# Designing a minibinder for an IS110 family transposase

The target is an IS110 family transposase from Flavobacteriaceae, possibly just one domain of it.

Target sequence: MKNEILKLSLGVDVSKETLAVCLCRLTARLTKEFEDPFEVSNDLSGFKKLVKWLLKNASSPEDIVVVMESTGIYHEALVYHLYGEGFPVSVMQSGRVKRYAQSLDQRSKTDALDSRMLAMLGCERELALWSHQIQYYVS

Starting binder sequence: EEEEEEEEEKYYKRRARIIKQFIERLREKYKNASPEDKKRIEKQIKILEEMLEELIEEYLEERGEREEEEEEEREEQQ

A model of the two together, with the target as the first chain:
């Protein structure tokens, strides 16, 4: 009997030079299964490696929701890249991420644990998705 | 044929416009940013500019391939 996957969520902890990522699978039994976390560079080369890896884990980009915390600036290029590749992306405010982390009583603050928490959040909640908007006055 | 070329051109123009909008938004943040934030913004703009360069190269390469195919078709006509 195959264990059906209901949701895939990638948590991304964005830093100046690196992206720490963790994939979470929500199963039909409502358990959460995590891949080993890893890092890629926060640049175009790293983005391409990440996308290639993600597509090995899903039939379509639309099957994986990507969750990250707004870092002010360092997430901008990544968001564009993932959105352009077809991934649903949620960029969360720091205050919401902090409140969620406090509810989990976390003691470690390594990047790997932060990305795992974000992946859990993506599996547990329906998150607002990022989209680009052109803010023009339109008749 | 001609519609296909218009759709391809619209696709690349739309993607390029979005990248440029991201860059412009970052340039606006740059004007009043702290020295530390200025370095952060410059790095992100550089990445976006690399993406834009790749997009333009892809467009030009695909146009070149289409033009070669059209030239071959004309040469085959007698």
């Amino acid at each position: 009997m195959k264990n059906e996957i209901l949701k895939l969520s990638l948590g991304v902890d964005v830093s100046k030079e690196t992206l720490a990522v963790c994939l979470c699978r929500l199963t039909a039994r409502l358990t959460k299964e995590f891949e080993d976390p890893f890092e890629v560079s926060n640049d175009l080369s790293g983005f391409k490696k990440l996308v290639k890896w993600l597509l090995k884990n899903a039939s379509s980009p639309e099957d994986i929701v990507v969750v990250m915390e707004s870092t002010g600036i360092y997430h901008e290029a990544l968001v564009y890249h993932l959105y352009g590749e077809g991934f649903p992306v949620s960029v969360m405010q720091s205050g919401r991420v902090k409140r969620y982390a406090q509810s989990l009583d976390q003691r470690s603050k390594t990047d790997a644990l932060d990305s795992r928490m974000l992946a859990m959040l993506g599996c547990e909640r329906e998150l607002a998705l990022w989209s680009h908007q052109i803010q023009y006055y339109v008749s | 044929e001609e519609e296909e070329e218009e759709e391809e051109e619209k696709y690349y123009k739309r993607r390029a416009r979005i990248i440029k909008q991201f860059i412009e938004r970052l340039r606006e943040k740059y004007k009043n940013a702290s020295p530390e934030d200025k370095k952060r913004i410059e790095k992100q703009i550089k990445i976006l500019e690399e993406m834009l360069e790749e997009l333009i190269e892809e467009y030009l390469e695909e146009r070149g391939e289409r033009e070669e195919e059209e030239e071959e078709e004309r040469e085959e006509q007698q």

All structures and effects on binding here are a prediction model's best guesses, and none has been measured.

## Trial 1

Q: Evaluate R15M in the starting binder: is it predicted to be a better binder, a worse binder, or equivalent?

A: A worse binder, by prediction. The mutation replaces a positively charged arginine in the binder's first helix with a nonpolar methionine. Neither version can be placed reliably on the target, so there are no dependable contacts to explain the drop. The starting design remains the baseline.

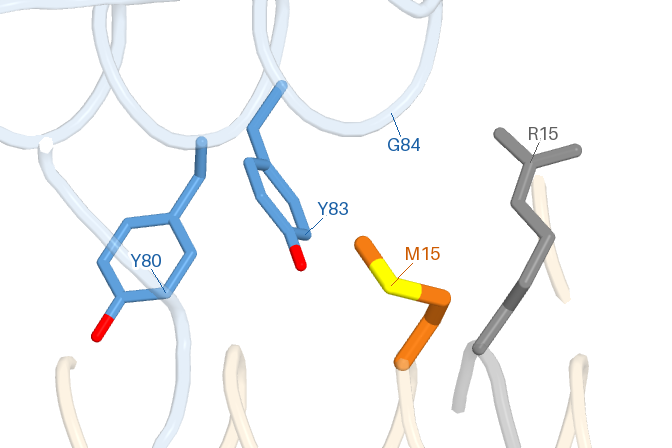
Close-up of R15M near target Y80, Y83 and G84, with the old side chain in gray, the new one in orange and target residues in blue. The close-ups each come from a single predicted structure, whose polar contacts are dashed; the text goes by what most predictions agree on, which may be fewer bonds.

## Trial 2

Q: Could R17G/I18S/E50M give the binder a tighter predicted hold on the target?

A: No, the predicted hold is looser. Binder positions 17 and 18 lie in the first helix and position 50 in the second. The binding arrangement is still uncertain, so contacts offer no explanation. Glycine and serine generally support a helix poorly, which may contribute, but no single mutation can be blamed. The baseline stays.

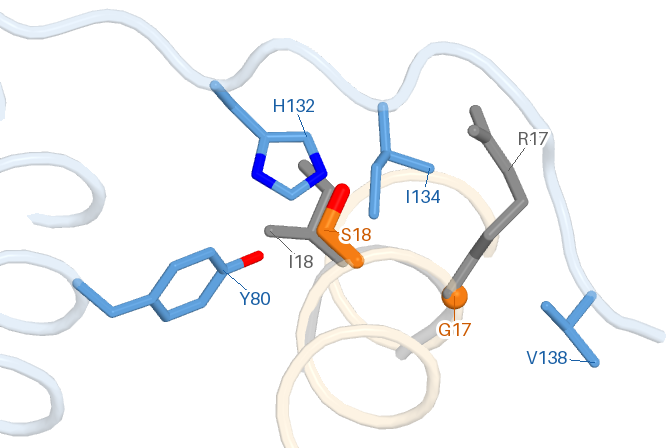
Close-up of I18S and R17G, with target Y80, H132, I134 and V138.

## Trial 3

Q: Would Q21E/I41Y/Q44V be expected to disrupt binding to the target?

A: No, it enhances predicted binding. The binder now settles into a defined position. In its first helix, E21 forms a hydrogen bond with target H132. In its second, Y41 and V44 both rest against target I73.

An aromatic ring and a small nonpolar side chain are natural partners for isoleucine, so they may help anchor the helix, though this trial cannot divide the credit. All three mutations enter the baseline.

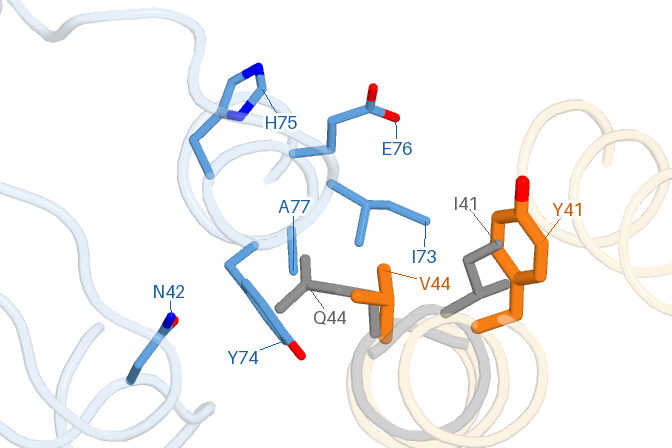
Close-up of Q44V and I41Y, with target residues including I73, Y74, E76 and A77.

## Trial 4

Q: What happens to predicted binding if we go with R15M on this new baseline?

A: It improves greatly. Binder R15 lies against target G84 and forms a salt bridge with target E85. M15 gives up the salt bridge, keeps the G84 contact and also reaches target Y83. Elsewhere, binder E21 loses its hydrogen bond to target H132.

Methionine's flexible, nonpolar side chain probably suits the tyrosine ring and the open surface at glycine better than a charged group does. The same mutation lowers predicted binding in trial 1, so its benefit seems to depend on the rest of the binder already holding it in place. M15 is carried forward.

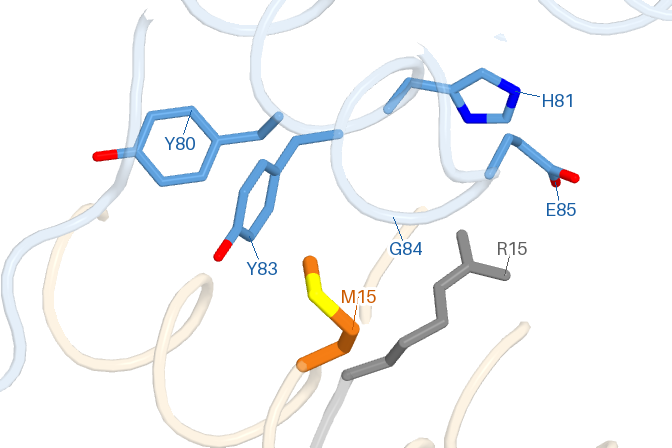
Close-up of R15M, with target Y80, H81, Y83, G84 and E85.

## Trial 5

Q: Evaluate I47Y: does the prediction show a better binder, a worse binder, or an equivalent one?

A: A far worse binder is predicted. I47, in the binder's second helix, nestles against target D43, F47 and A77. With tyrosine there, the binder no longer has a reliable placement. The likely reason is that a long, rigid ring with a polar tip does not fit the space that isoleucine fills. The baseline keeps I47.

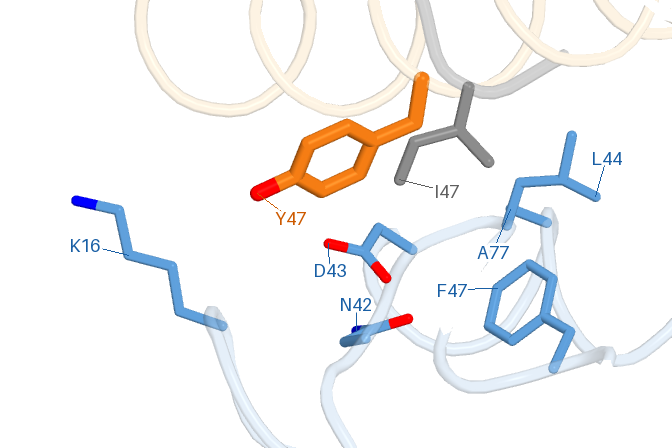
Close-up of I47Y, with target residues including D43, L44, F47 and A77.

## Trial 6

Q: Could K10N/E21R tighten the binder's modelled hold on the target?

A: Yes, the modelled hold is tighter. Binder position 10, in the loop before the first helix, makes no lasting target contact as either lysine or asparagine. Within that helix, binder E21 only grazes target H132, and R21 has no consistent partner on the target.

The contacts therefore do not explain the gain. An effect on the binder's own helix or charge distribution is possible, and either mutation could be responsible. Both join the baseline.

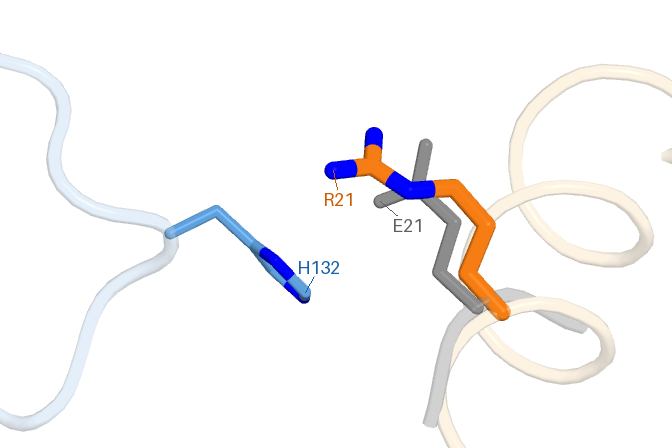
Close-up of E21R, with target H132.

## Trial 7

Q: Would V44Q disrupt predicted binding to the target?

A: Yes, predicted binding is severely disrupted. V44, in the binder's second helix, sits against target I73 and Y74. Restoring the original glutamine leaves the binder's position uncertain again.

This isolates one of the mutations from trial 3 and shows that the baseline depends on it. A compact, nonpolar side chain appears to suit this spot much better than a longer, polar one. V44 stays.

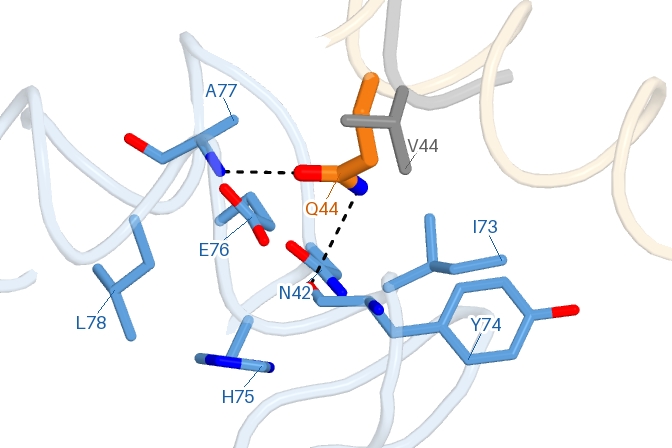
Close-up of V44Q, with target residues including I73, Y74, E76 and A77.

## Trial 8

Q: What is expected to happen to binding if we go with R25T?

A: Nothing really; predicted binding is roughly unchanged. R25, in the binder's first helix, brushes target Y80, while T25 brushes target Y136 instead. One marginal contact replaces another, suggesting that this position lies at the rim of the interface and contributes little. The baseline keeps R25.

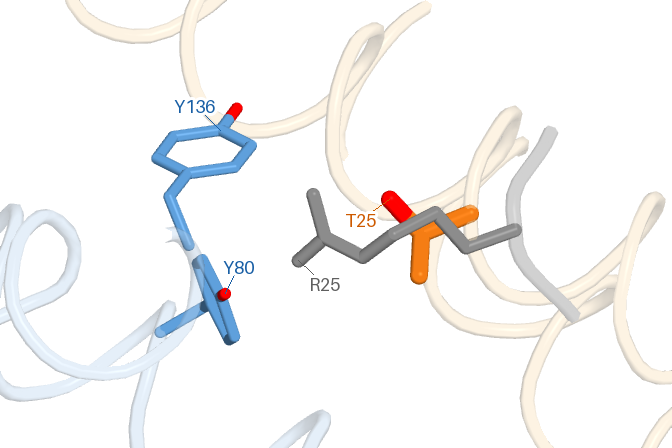
Close-up of R25T, with target Y80 and Y136.

## Trial 9

Q: Evaluate K13G: better, worse, or equivalent in computed binding?

A: Equivalent, as computed. Position 13 is in the binder's first helix, and neither lysine nor glycine engages the target consistently. Glycine can loosen a helix, but any such cost does not show here. The mutation is not kept.

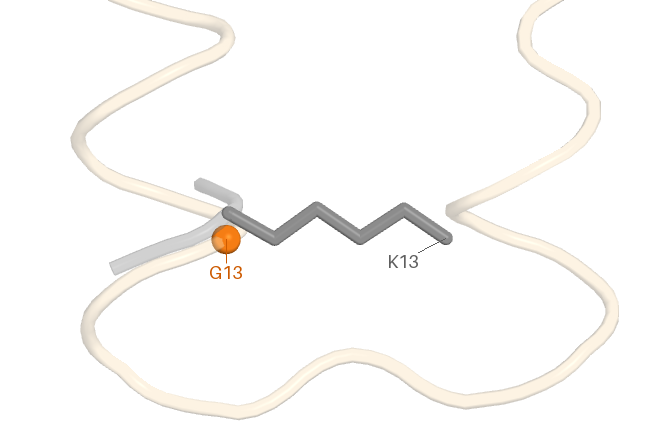
Close-up of K13G, with no target residue near enough to be drawn.

## Trial 10

Q: Could E6R/V44Q give the binder a firmer predicted grip on the target?

A: No, the predicted grip is much looser. E6 lies in a loop near the binder's N-terminus with no stable target contact, whereas binder V44 touches target I73 and Y74. The double mutant cannot be positioned with confidence. Since V44Q alone has the same effect in trial 7, it is enough to account for this result. Neither mutation is kept.

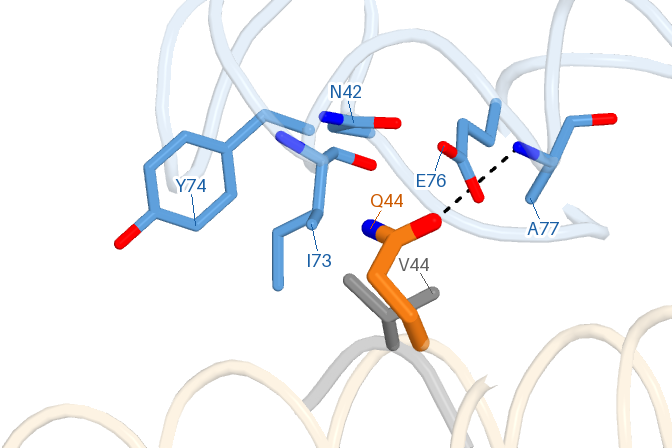
Close-up of V44Q, with target N42, I73, Y74, E76 and A77.

## Trial 11

Q: Would I47V be predicted to disrupt binding?

A: No, predicted binding looks undisturbed. Binder V47 meets the same target residues as I47, namely D43, F47 and A77. Nearby, binder K43 trades its contact with target K16 for a hydrogen bond to the backbone of target N42.

Valine is branched and nonpolar like isoleucine, but one carbon smaller. Together with I47Y, this suggests a site that tolerates a little less bulk but not a large aromatic ring. With no gain, the baseline retains I47.

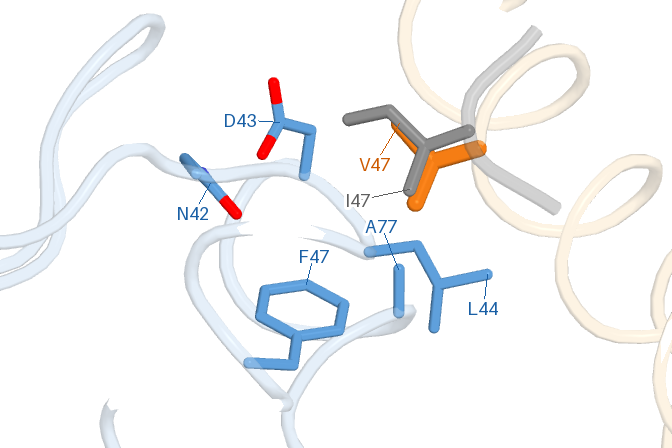
Close-up of I47V, with target N42, D43, L44, F47 and A77.

## Trial 12

Q: What happens to modelled binding if we go with E9L/L26F?

A: Modelled binding gets much weaker. Binder loop position 9 has no regular target contact before or after. In the first helix, binder L26 touches target I73, whereas F26 lies against target E76. Binder I18 also loses target Y80, and binder F22 loses target E76. New contacts appear, with binder L48 reaching target Y80 and binder K43 hydrogen bonding to the backbone of target N42, but they evidently do not compensate.

The larger phenylalanine may push the first helix out of its close fit. That remains an inference, because E9L is present too. The baseline is unchanged.

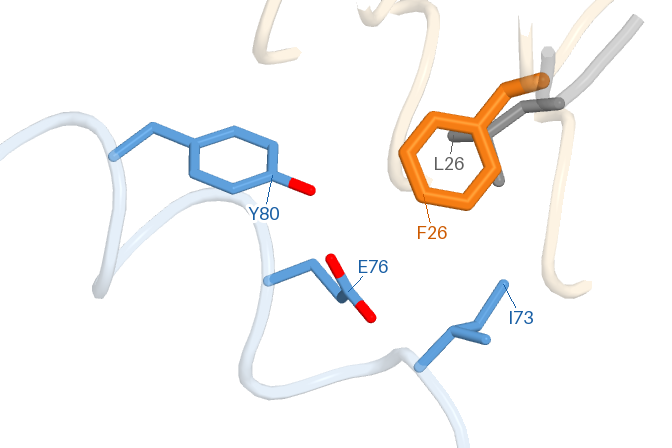
Close-up of L26F, with target I73, E76 and Y80.

## Trial 13

Q: Evaluate E6R alone: is the expected result a better binder, a worse binder, or an equivalent one?

A: An equivalent binder is expected. Neither glutamate nor arginine at this binder loop position stays in contact with the target, which is probably why reversing the charge matters so little. This supports V44Q as the cause of the loss in trial 10. The baseline keeps E6.

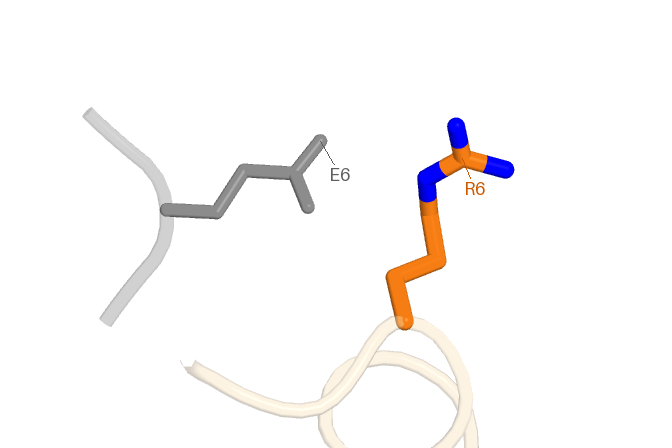
Close-up of E6R, with the old binder laid onto the new pose and no target residue near enough to be drawn.

## Trial 14

Q: Could R14Q give the binder a tighter computed hold?

A: No, the computed hold stays similar. R14, in the binder's first helix, just skims target Y83, and Q14 makes no persistent target contact. Neither the fleeting touch nor the positive charge appears to matter much, even though this residue is next to binder M15. R14 remains in the baseline.

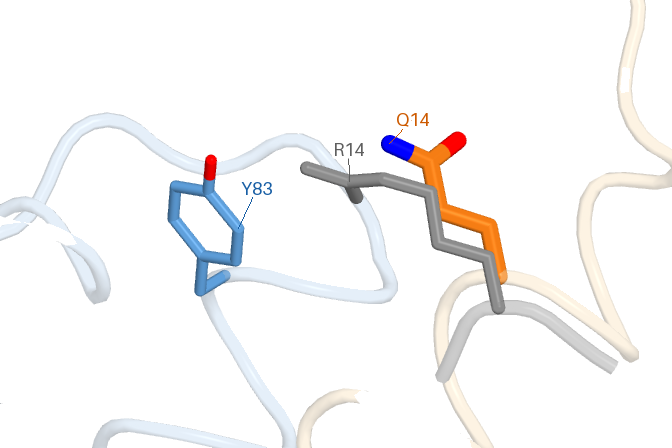
Close-up of R14Q, with target Y83.

## Trial 15

Q: Would M51R disrupt binding in the prediction?

A: Yes, predicted binding drops sharply. M51, in the binder's second helix, tucks among target L44, F47, Y80 and H81, a largely nonpolar and aromatic pocket. With R51, the binder has no dependable placement.

Arginine would probably have to bury its charge there, with no acidic partner among those residues. Target K48 is also nearby and could repel it. The baseline keeps M51.

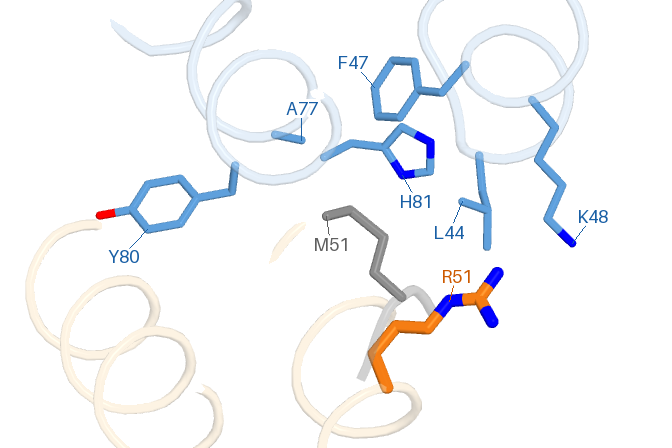
Close-up of M51R, with the variant laid onto the earlier design's pose beside target L44, F47, K48, A77, Y80 and H81.

## Trial 16

Q: What happens to predicted binding if we go with D37Y/R40A/V44Q?

A: It gets much weaker in the prediction. All three mutations are in the binder's second helix, and the binder still adopts a defined position. Y37 reaches target I73, where D37 has no lasting target contact. A40 keeps the contact that R40 makes with target Y74 and adds target I73. Q44 touches target I73 and Y74, as V44 does, and also forms hydrogen bonds to the backbone of target E76 and A77.

Elsewhere, binder K43 swaps its packing against target K16 for a hydrogen bond to that residue's backbone, and binder M15 loses both target Y83 and G84. Accommodating glutamine may shift the binder enough to pull M15 away. V44Q is the leading suspect given trial 7, although the other mutations may contribute. Extra hydrogen bonds do not guarantee better predicted binding, and none of these mutations is kept.

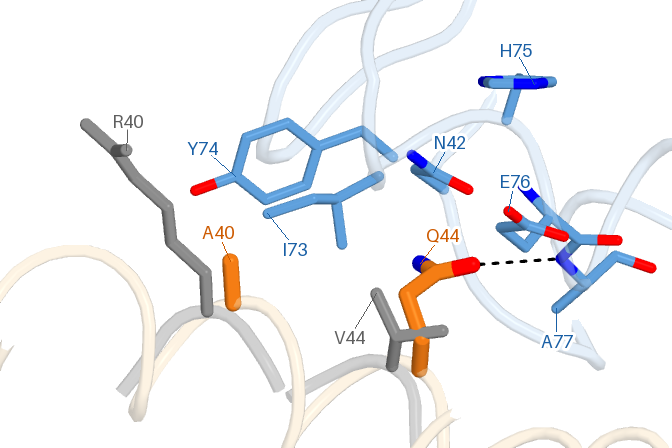
Close-up of V44Q and R40A, with target residues including I73, Y74, E76 and A77.

## The resulting design

The best design overall is the baseline reached in trial 6, which differs from the start by K10N/R15M/Q21R/I41Y/Q44V. It is predicted to bind far better than the starting design, and its interface is modelled with confidence.

Final binder sequence: EEEEEEEEENYYKRMARIIKRFIERLREKYKNASPEDKKRYEKVIKILEEMLEELIEEYLEERGEREEEEEEEREEQQ

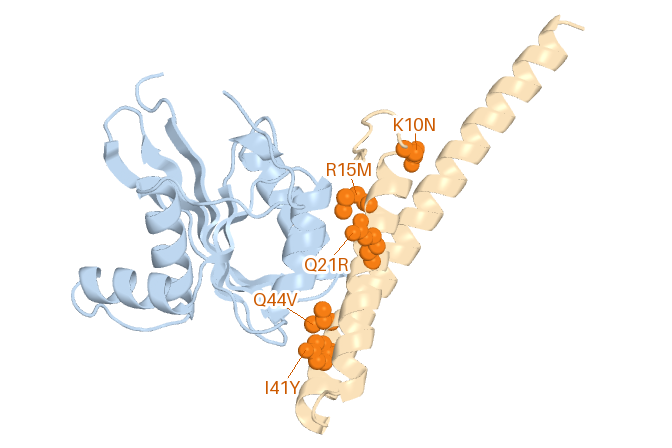
The whole final complex, with the target in pale blue, the binder in pale orange and the side chains that differ from the start as orange spheres.

## What this target wants from a binder

The predictions favor two helices that lay mostly nonpolar side chains along the target's surface from I73 to G84 and over target L44 and F47.

On the binder's second helix, they favor compact valine at position 44 against target I73 and Y74, isoleucine or valine at 47 against target D43, F47 and A77, and methionine at 51 in the pocket of target L44, F47, Y80 and H81. Binder R40, Y41 and L48 add contacts with target Y74, I73 and A77, respectively. Charges pair up at the edges, binder K43 with target E17 and binder E54 with target K48, though neither pair is tested directly.

On the first helix, the predictions favor methionine at position 15 against target Y83 and G84, once the binder is anchored. Binder Y11 hydrogen bonds to the backbone of target G84, binder I18, I19 and F22 gather around target Y80, and binder L26 meets target I73. None of these supporting residues is mutated on its own.

Binder positions 6, 13, 14 and 25 tolerate the substitutions tried, and K10N/E21R helps predicted binding for reasons the contacts do not reveal. The predictions argue against polar glutamine at binder position 44, bulky tyrosine at 47, charged arginine at 51 and, less certainly, phenylalanine at 26.